Fitting a minibinder to a Eubacteriales histidine phosphatase

A tyrosine on one of the target's helices lies where the helix of a 65-residue minibinder comes to rest. The target is a histidine phosphatase family protein from Eubacteriales. Every structure and outcome here is a computational prediction, not an assay result.

Target sequence: MKIYLIRHGMTAGNREKRYVGCHTDEDLCEEGIAQIQSNEYPRVDRLYVSPLKRCITTAELIYPHMPMVTNVKLEEMDFGDFEYKNYHELNGNAAYQAWIDSGGRTAFPNGEGREQFSRRCVEGFWECLADCKDTDRVAFVVHGGTIMAIMEQYGEPKGEYYKWQIANGAYLSLEVMKSL

Starting binder: MTKYNREAEVTIEDSKGEEFSFTIYLADDYGWKIEAELTEKQWAKVDVVLNHLSQDELEGAHVKI

This is the structural model for those sequences.
């Protein structure tokens, strides 16, 4: 299968440099809509989408005539206490500094740890692919963290989680076989 | 198609005073890419910086985190 992992367009929270997680259901800002409309995206046979508004709207803009299938396991990380905070609000926070110093490996207070998050993203990814054929071209319209979790596991060449970060409206591709 | 028409060198200093630098390629549509060989902890700091600074703020930036 040829897989395209598309990061949703820019939101107001992204523009304000906030951590926009699964507990913030904001939609695309005007710049985000324009960004998606000016980009080119591959043709696909199947469309899977995180159920959050920013991903639904992005998918509708890219693939306006395709049925989409949602999966809640594809949602962004639960950032817990850091949800919708920006750098100025987090500067001097000891838990945030510890998270930075760990290389993003410690759990967010009252949120998800990266291992737990990556596990559910990979589960959601394979649940969606269960109905696909190895010849299908498949789009996932999802979040930055979701893409990093999937690409850390299956991306080529092999790379660490944060190496796979991409801009809003960008995408990465990979090939996967369900094989016997 | 994203056109990268600017580039910037960014320096990040960690809490121990150790530094690393990378080149980021920038586009007018908020697109970016980085082609660098970095450690896992360095990549995590890049994520933090890109979540804190606008593209204009990245040009010649020296960021302590």
């Amino acid at each position: 299968m040829k897989i395209y992992l598309i990061r949703h367009g820019m939101t107001a929270g992204n523009r304000e440099k906030r951590y926009v997680g699964c507990h913030t259901d904001e939609d695309l800002c005007e710049e985000g809509i324009a960004q998606i409309q000016s980009n080119e995206y591959p043709r696909v046979d199947r469309l899977y989408v995180s159920p959050l508004k920013r991903c639904i709207t992005t998918a509708e803009l890219i693939y306006p005539h395709m049925p989409m299938v949602t999966n809640v396991k594809l949602e962004e990380m639960d950032f817990g206490d850091f949800e919708y905070k920006n750098y100025h609000e987090l500067n001097g926070n000891a838990a945030y500094q510890a998270w930075i110093d760990s290389g993003g490996r410690t759990a967010f207070p009252n949120g998800e740890g990266r291992e737990q998050f990556s596990r559910r993203c990979v589960e959601g990814f394979w649940e969606c692919l269960a109905d696909c054929k190895d010849t299908d071209r498949v789009a996932f319209v999802v979040h930055g963290g979701t893409i990093m979790a999937i690409m850390e596991q299956y991306g080529e060449p092999k790379g660490e989680y944060y190496k796979w970060q991409i801009a809003n409206g960008a995408y990465l591709s990979l090939e996967v076989m369900k094989s016997l | 198609m994203t056109k990268y028409n600017r580039e910037a060198e960014v320096t990040i200093e960690d809490s121990k005073g150790e530094e690393f630098s990378f080149t980021i390629y920038l586009a007018d549509d908020y697109g970016w890419k980085i082609e660098a060989e970095l450690t896992e902890k360095q990549w995590a700091k890049v994520d933090v910086v890109l979540n804190h600074l606008s593209q204009d703020e990245l040009e010649g930036a020296h960021v302590k985190i």

Each mutant is made from and compared with the parent sequence, the best design so far. Mutated residues belong to the binder, and the partners they touch belong to the target.

The first mutant is W43I/V46Y/H52Q. The binder's Trp43 packs against the target's Tyr162 and Lys163, Val46 grazes Gln165, and His52 lies against Tyr87 and hydrogen-bonds to Tyr96. Would ordering this mutant give a better binder?

Result: No, a far worse one is predicted, with no reliable pose. Losing two rings that cover target tyrosines may be responsible.

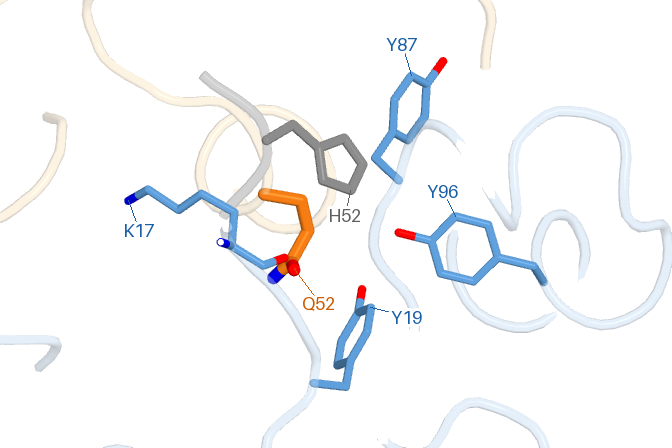
H52Q near Tyr87 and Tyr96, with the old side chain gray, the new one orange and target residues blue. Throughout, dashed lines are the polar contacts of just the one model drawn; the discussion ignores those that don't recur across predictions.

In W32F/K45R/L53Y, the outgoing Trp32 rests on Gln165, Ile166 and Ala167, Lys45 brushes Ile100, and Leu53 has a backbone hydrogen bond with Lys17. Does this reduce affinity?

Result: No, predicted affinity increases, and this becomes the parent sequence. Phe32 covers the same patch, Tyr53 loses the backbone bond, and Arg45 packs on Ile100 and forms a salt bridge with Asp101. That bridge may help, though no mutation is isolated.

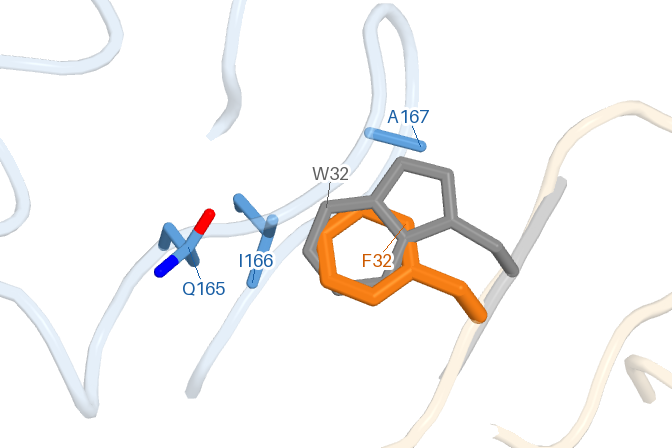
W32F beside Gln165, Ile166 and Ala167.

D29L/F32Y/V46Q/V48Q replaces Asp29, now just reaching Gln35 and Asn39; Phe32, on the Ile166 patch; Val46, near Gln165; and Val48, against Ile100. Should it be considered a gain-of-binding variant?

Result: No, it loses much of its predicted binding and has no dependable pose. Adding polar groups at greasy contacts is one possible cause.

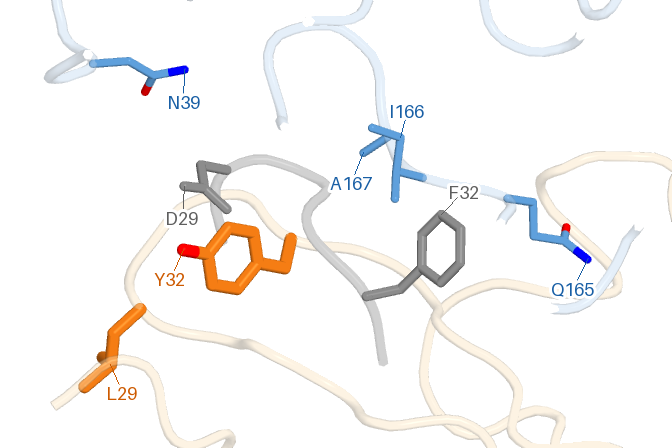
F32Y and D29L, overlaid on the earlier pose, with Asn39, Gln165, Ile166 and Ala167.

D47F changes a helix aspartate that packs against Tyr162. Is it true that binding would be unaffected?

Result: No, computed binding rises, and Phe47 is carried forward. Its ring reaches Tyr19, Trp99, Met148, Tyr162 and Gln165. This largely aromatic, nonpolar pocket probably prefers a ring to a carboxylate, which is costly to strip of water.

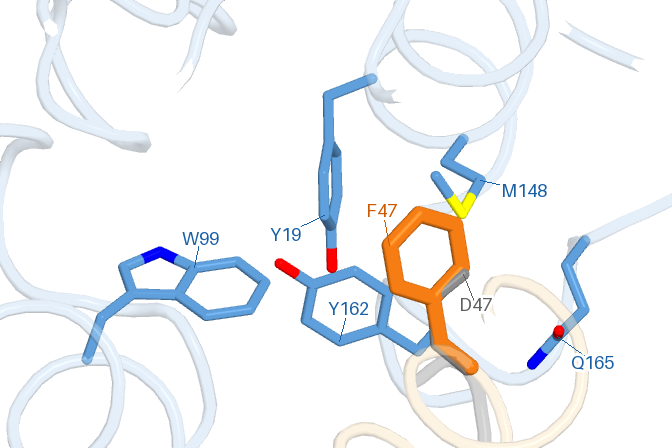
D47F among Tyr19, Trp99, Met148, Tyr162 and Gln165.

Y53L restores leucine at a loop position where tyrosine only skims Lys17 and Tyr87. What's the binding verdict?

Result: Indifferent, with no real predicted change, so the parent sequence stays. The backbone bond with Lys17 returns, but the choice between these side chains seems to matter little.

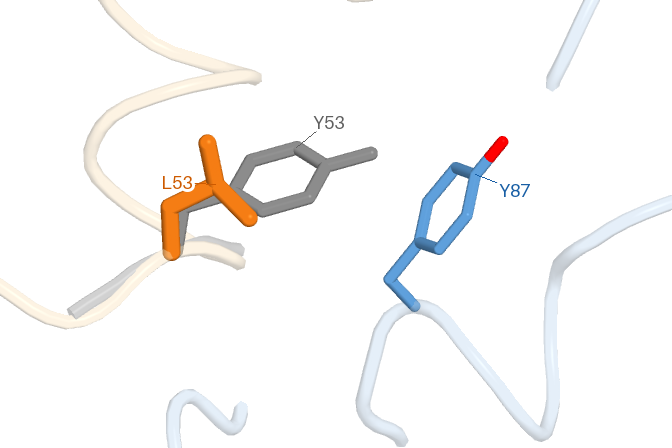
Y53L near Tyr87.

F32W/Y53L/L58F alters Phe32 on the Ile166 patch, the lightly engaged Tyr53, and Leu58, which has no lasting target contact. What is it likely to do to binding?

Result: Likely nothing, by the prediction. Trp32 covers the same residues, Leu53 regains its backbone bond, and Phe58 finds no partner. The patch apparently accepts either ring.

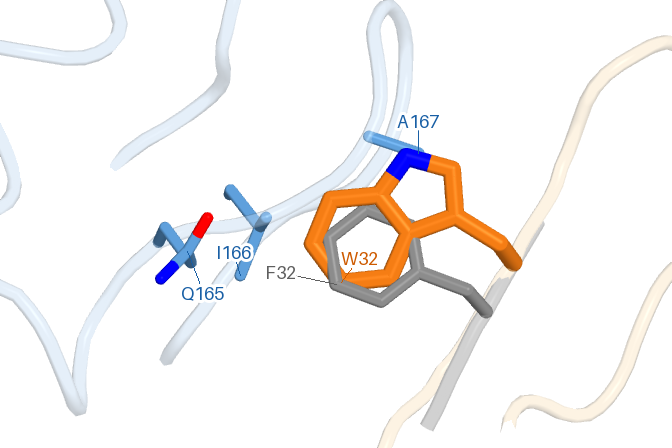
F32W against Gln165, Ile166 and Ala167.

Next is Y30S/W43L/V48Y/L50Y. Tyr30 packs on Met10 and hydrogen-bonds to Glu31, Trp43 covers Glu160, Tyr162 and Lys163, Val48 meets Trp99 and Ile100, and Leu50 grazes Lys17 and Gln165. Would ordering it give a better binder?

Result: No, the prediction is far worse, without a trustworthy pose. Shrinking two aromatic anchors could explain this, as could crowding at position 48.

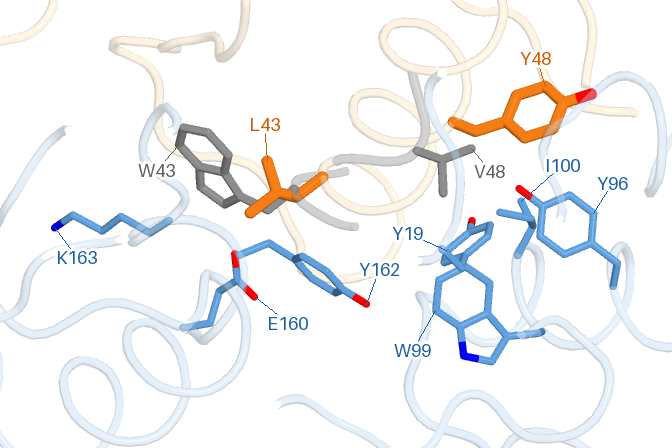
V48Y and W43L with Tyr96, Trp99, Ile100, Tyr162 and Lys163.

L50Q changes only the leucine that grazes Lys17 and Gln165. Does it reduce affinity?

Result: No, modelled affinity seems steady, and leucine stays. Glutamine makes the same faint contacts, suggesting that this position needs no greasy side chain.

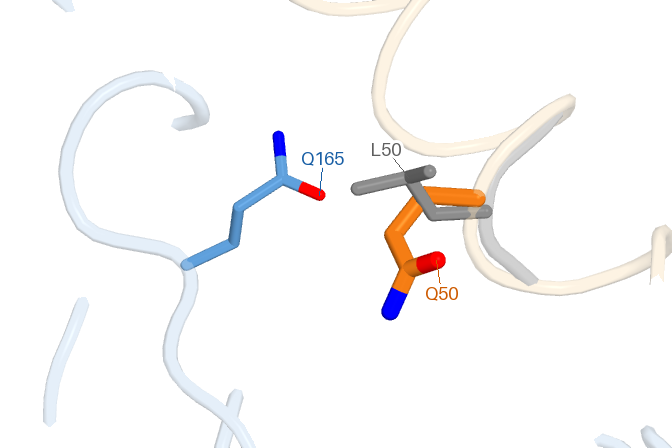
L50Q near Gln165.

In D29N/A44F/H52R/Y53L, the outgoing Asp29 has a backbone hydrogen bond with Gln35, Ala44 touches Gly103 and Tyr162, His52 engages Tyr87 and Tyr96, and Tyr53 skims Lys17 and Tyr87. Is this a gain-of-binding variant?

Result: Yes, it gains predicted binding and becomes the parent sequence. Phe44 spreads across Trp99, Ile100, Gly103, Gly104 and Tyr162, where the glycines presumably leave room for a ring. Asn29 adds a hydrogen bond to Asn39, Arg52 keeps the one to Tyr96, and Leu53 recovers its backbone bond, while Arg45 loses its salt bridge. Phe44 is a plausible contributor, but the credit cannot be divided.

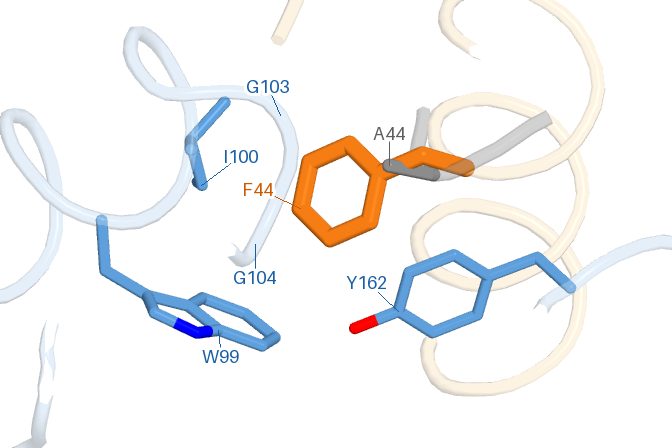
A44F with Trp99, Ile100, Gly103, Gly104 and Tyr162.

E40R/V46I/L50E replaces the binder's Glu40, salt-bridged to Arg105 and Arg114; Val46, near Gln165; and Leu50, now sharing a backbone bond with Lys17. Would binding be unaffected?

Result: No, predicted binding drops sharply, and no credible pose emerges. Two charge changes arrive together with a bulkier residue at 46, so the cause remains open.

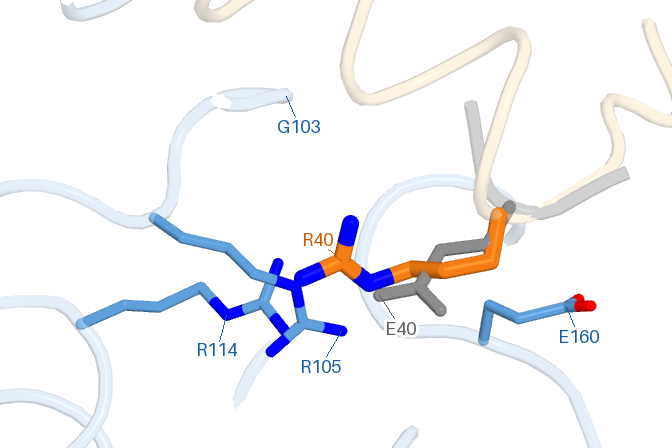
E40R, overlaid on the earlier pose, near Arg105, Arg114 and Glu160.

N29L/F32P/F44N changes Asn29, bonded to Gln35 and Asn39; Phe32, on the Ile166 patch; and Phe44, between Trp99 and Tyr162. What's the binding verdict?

Result: Unfavorable, with much weaker predicted binding and an uncertain pose. Proline may disrupt the binder's strand, and asparagine probably cannot replace a ring's nonpolar surface.

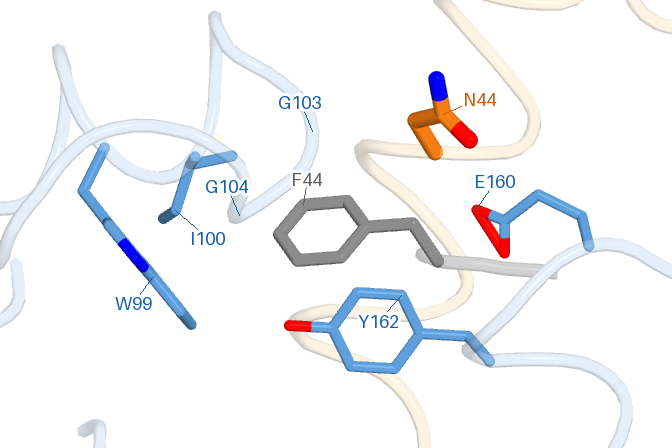
F44N with Trp99, Ile100, Gly103, Gly104 and Tyr162.

E40Q/V46L/F47I alters the salt-bridging Glu40, the marginal Val46, and Phe47, currently against Met148, Tyr162 and Gln165. What is it likely to do to binding?

Result: Likely diminish it greatly, according to the model. Gln40 forms no salt bridges, Leu46 has no stable contact, and Ile47 misses Met148. The binder's Phe32 also leaves its patch. An underfilled pocket at 47 may be part of the problem.

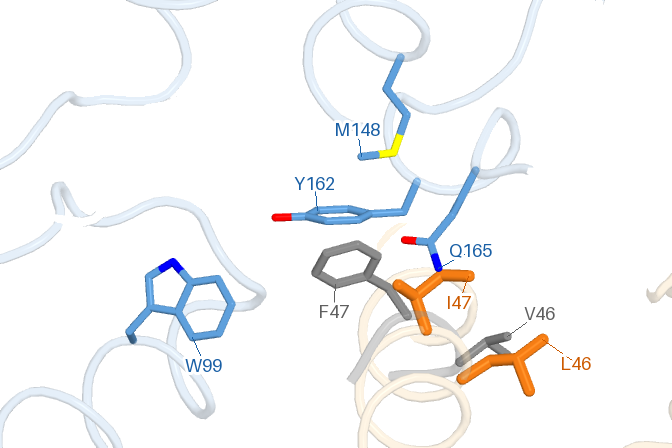
F47I and V46L near Trp99, Met148, Tyr162 and Gln165.

In L38E/N51E/R52H/I65E, the outgoing Leu38 brushes Glu160, Asn51 brushes Lys17, Arg52 engages Tyr87 and Tyr96, and Ile65 packs on Ile100. Would ordering it give a better binder?

Result: No, a far worse one is expected, with no settled pose. Histidine at 52 served in earlier parents, so suspicion falls on the new glutamates, which put charge near the acidic Glu160 and the nonpolar Ile100.

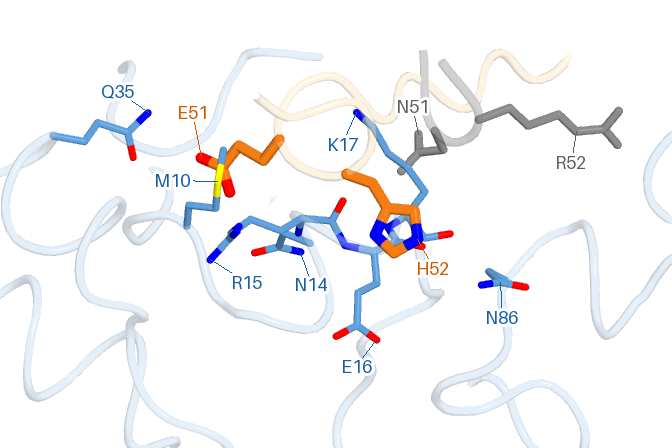
R52H and N51E, overlaid on the earlier pose, with Met10, Arg15, Lys17 and Asn86.

M1V/E40R/F47L/L50F changes Met1, which grazes the target's Glu40; the binder's own Glu40, paired with Arg105 and Arg114; Phe47, in the Met148 pocket; and Leu50, backbone-bonded to Lys17. Does it reduce affinity?

Result: Yes, predicted affinity falls steeply. The pose shifts, Val1 and Phe50 hold no contact, Arg40 sits near the like-charged Arg105, and Leu47 keeps only Tyr162. The binder's Tyr30 loses Met10 and Glu31. Again, an aliphatic residue at 47 may fill the pocket poorly.

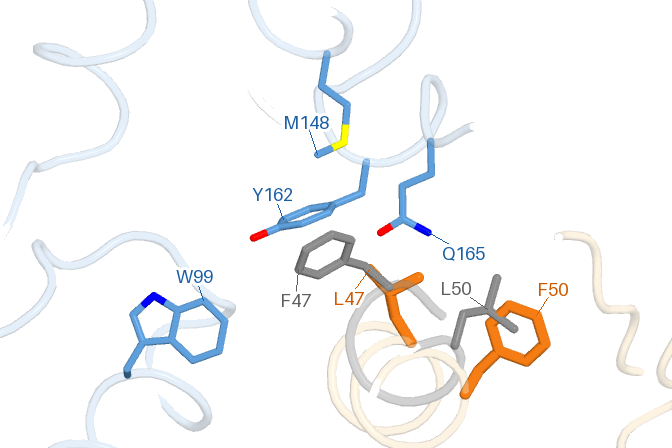
F47L and L50F near Trp99, Met148, Tyr162 and Gln165.

F32L/L38F/F47W/L53V replaces Phe32 on the Ile166 patch, Leu38 near Glu160, Phe47 in its pocket, and Leu53, backbone-bonded to Lys17. Is it a gain-of-binding variant?

Result: No, it loses predicted binding. Trp47 keeps the pocket contacts and adds Tyr19 and Trp99, but Leu32 retains only Ala167, Phe38 has no steady partner, and Val53 loses the backbone bond. Thinner coverage at 32 may be the cost; tryptophan's own effect is unresolved.

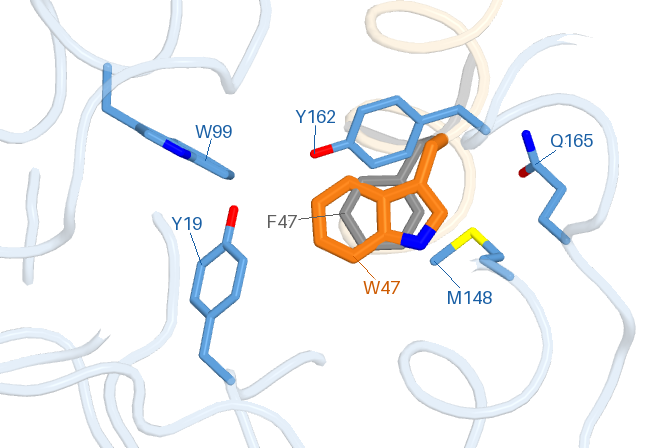
F47W among Tyr19, Trp99, Met148, Tyr162 and Gln165.

E40R alone reverses the charge of the binder glutamate that pairs with Arg105 and Arg114 and packs on Glu160. Would binding be unaffected?

Result: Yes, it is essentially unaffected in the prediction, and glutamate stays. Arg40 packs on Arg105 and Glu160 despite the positive charges nearby. The salt bridges apparently add little net benefit, so E40R by itself does not account for the earlier losses.

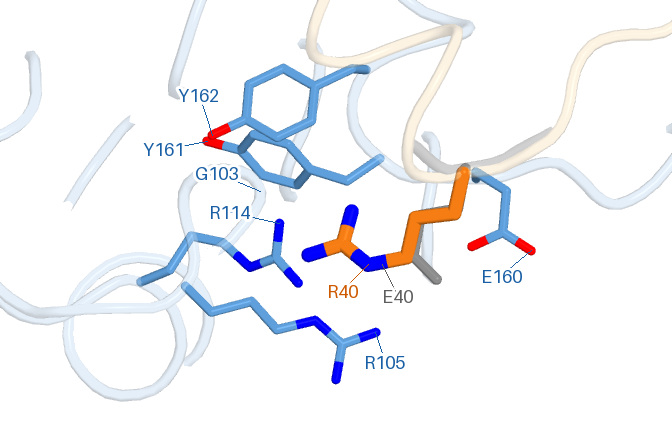
E40R with Arg105, Arg114, Glu160 and Tyr162.

The best design is the parent sequence established by D29N/A44F/H52R/Y53L. It differs from the start by D29N/W32F/A44F/K45R/D47F/H52R, has a confidently modelled interface, and is predicted to bind far better.

Final binder: MTKYNREAEVTIEDSKGEEFSFTIYLADNYGFKIEAELTEKQWFRVFVVLNRLSQDELEGAHVKI

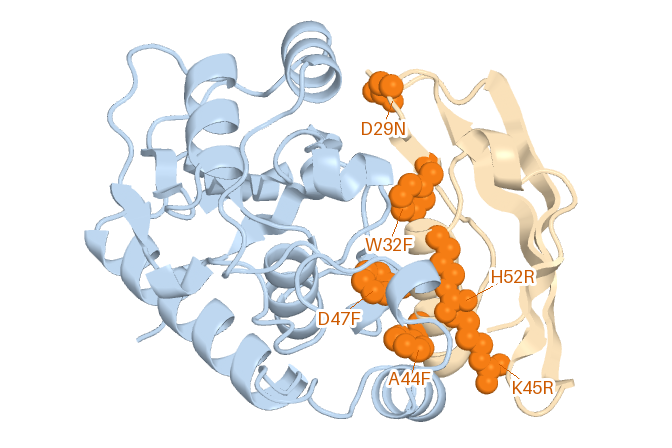
The final complex, with the target pale blue, the binder pale orange and side chains that differ from the start as orange spheres.

The predictions favor a binder helix that lays aromatic rings around the target's Tyr162. Phenylalanine at binder position 47, reaching Met148, has the clearest support as the only isolated improvement. Phe44 over Trp99 and the glycines, and Trp43 against Tyr162 and Lys163, complete the cluster, though both are tested only in combinations. On the binder's strand, position 32 suits phenylalanine or tryptophan over Ile166, and Tyr30 holds Met10 and Glu31. Histidine or arginine at 52 can hydrogen-bond to Tyr96, while Ile65 gives Ile100 a nonpolar partner.

Positions 40, 50 and 53 each tolerate a substitution, even a charge reversal at 40. The predictions argue against smaller, nonaromatic residues at 30, 32, 43, 44 and 47, and against added glutamates at 38, 50, 51 and 65, although these warnings all come from mutants carrying several mutations at once.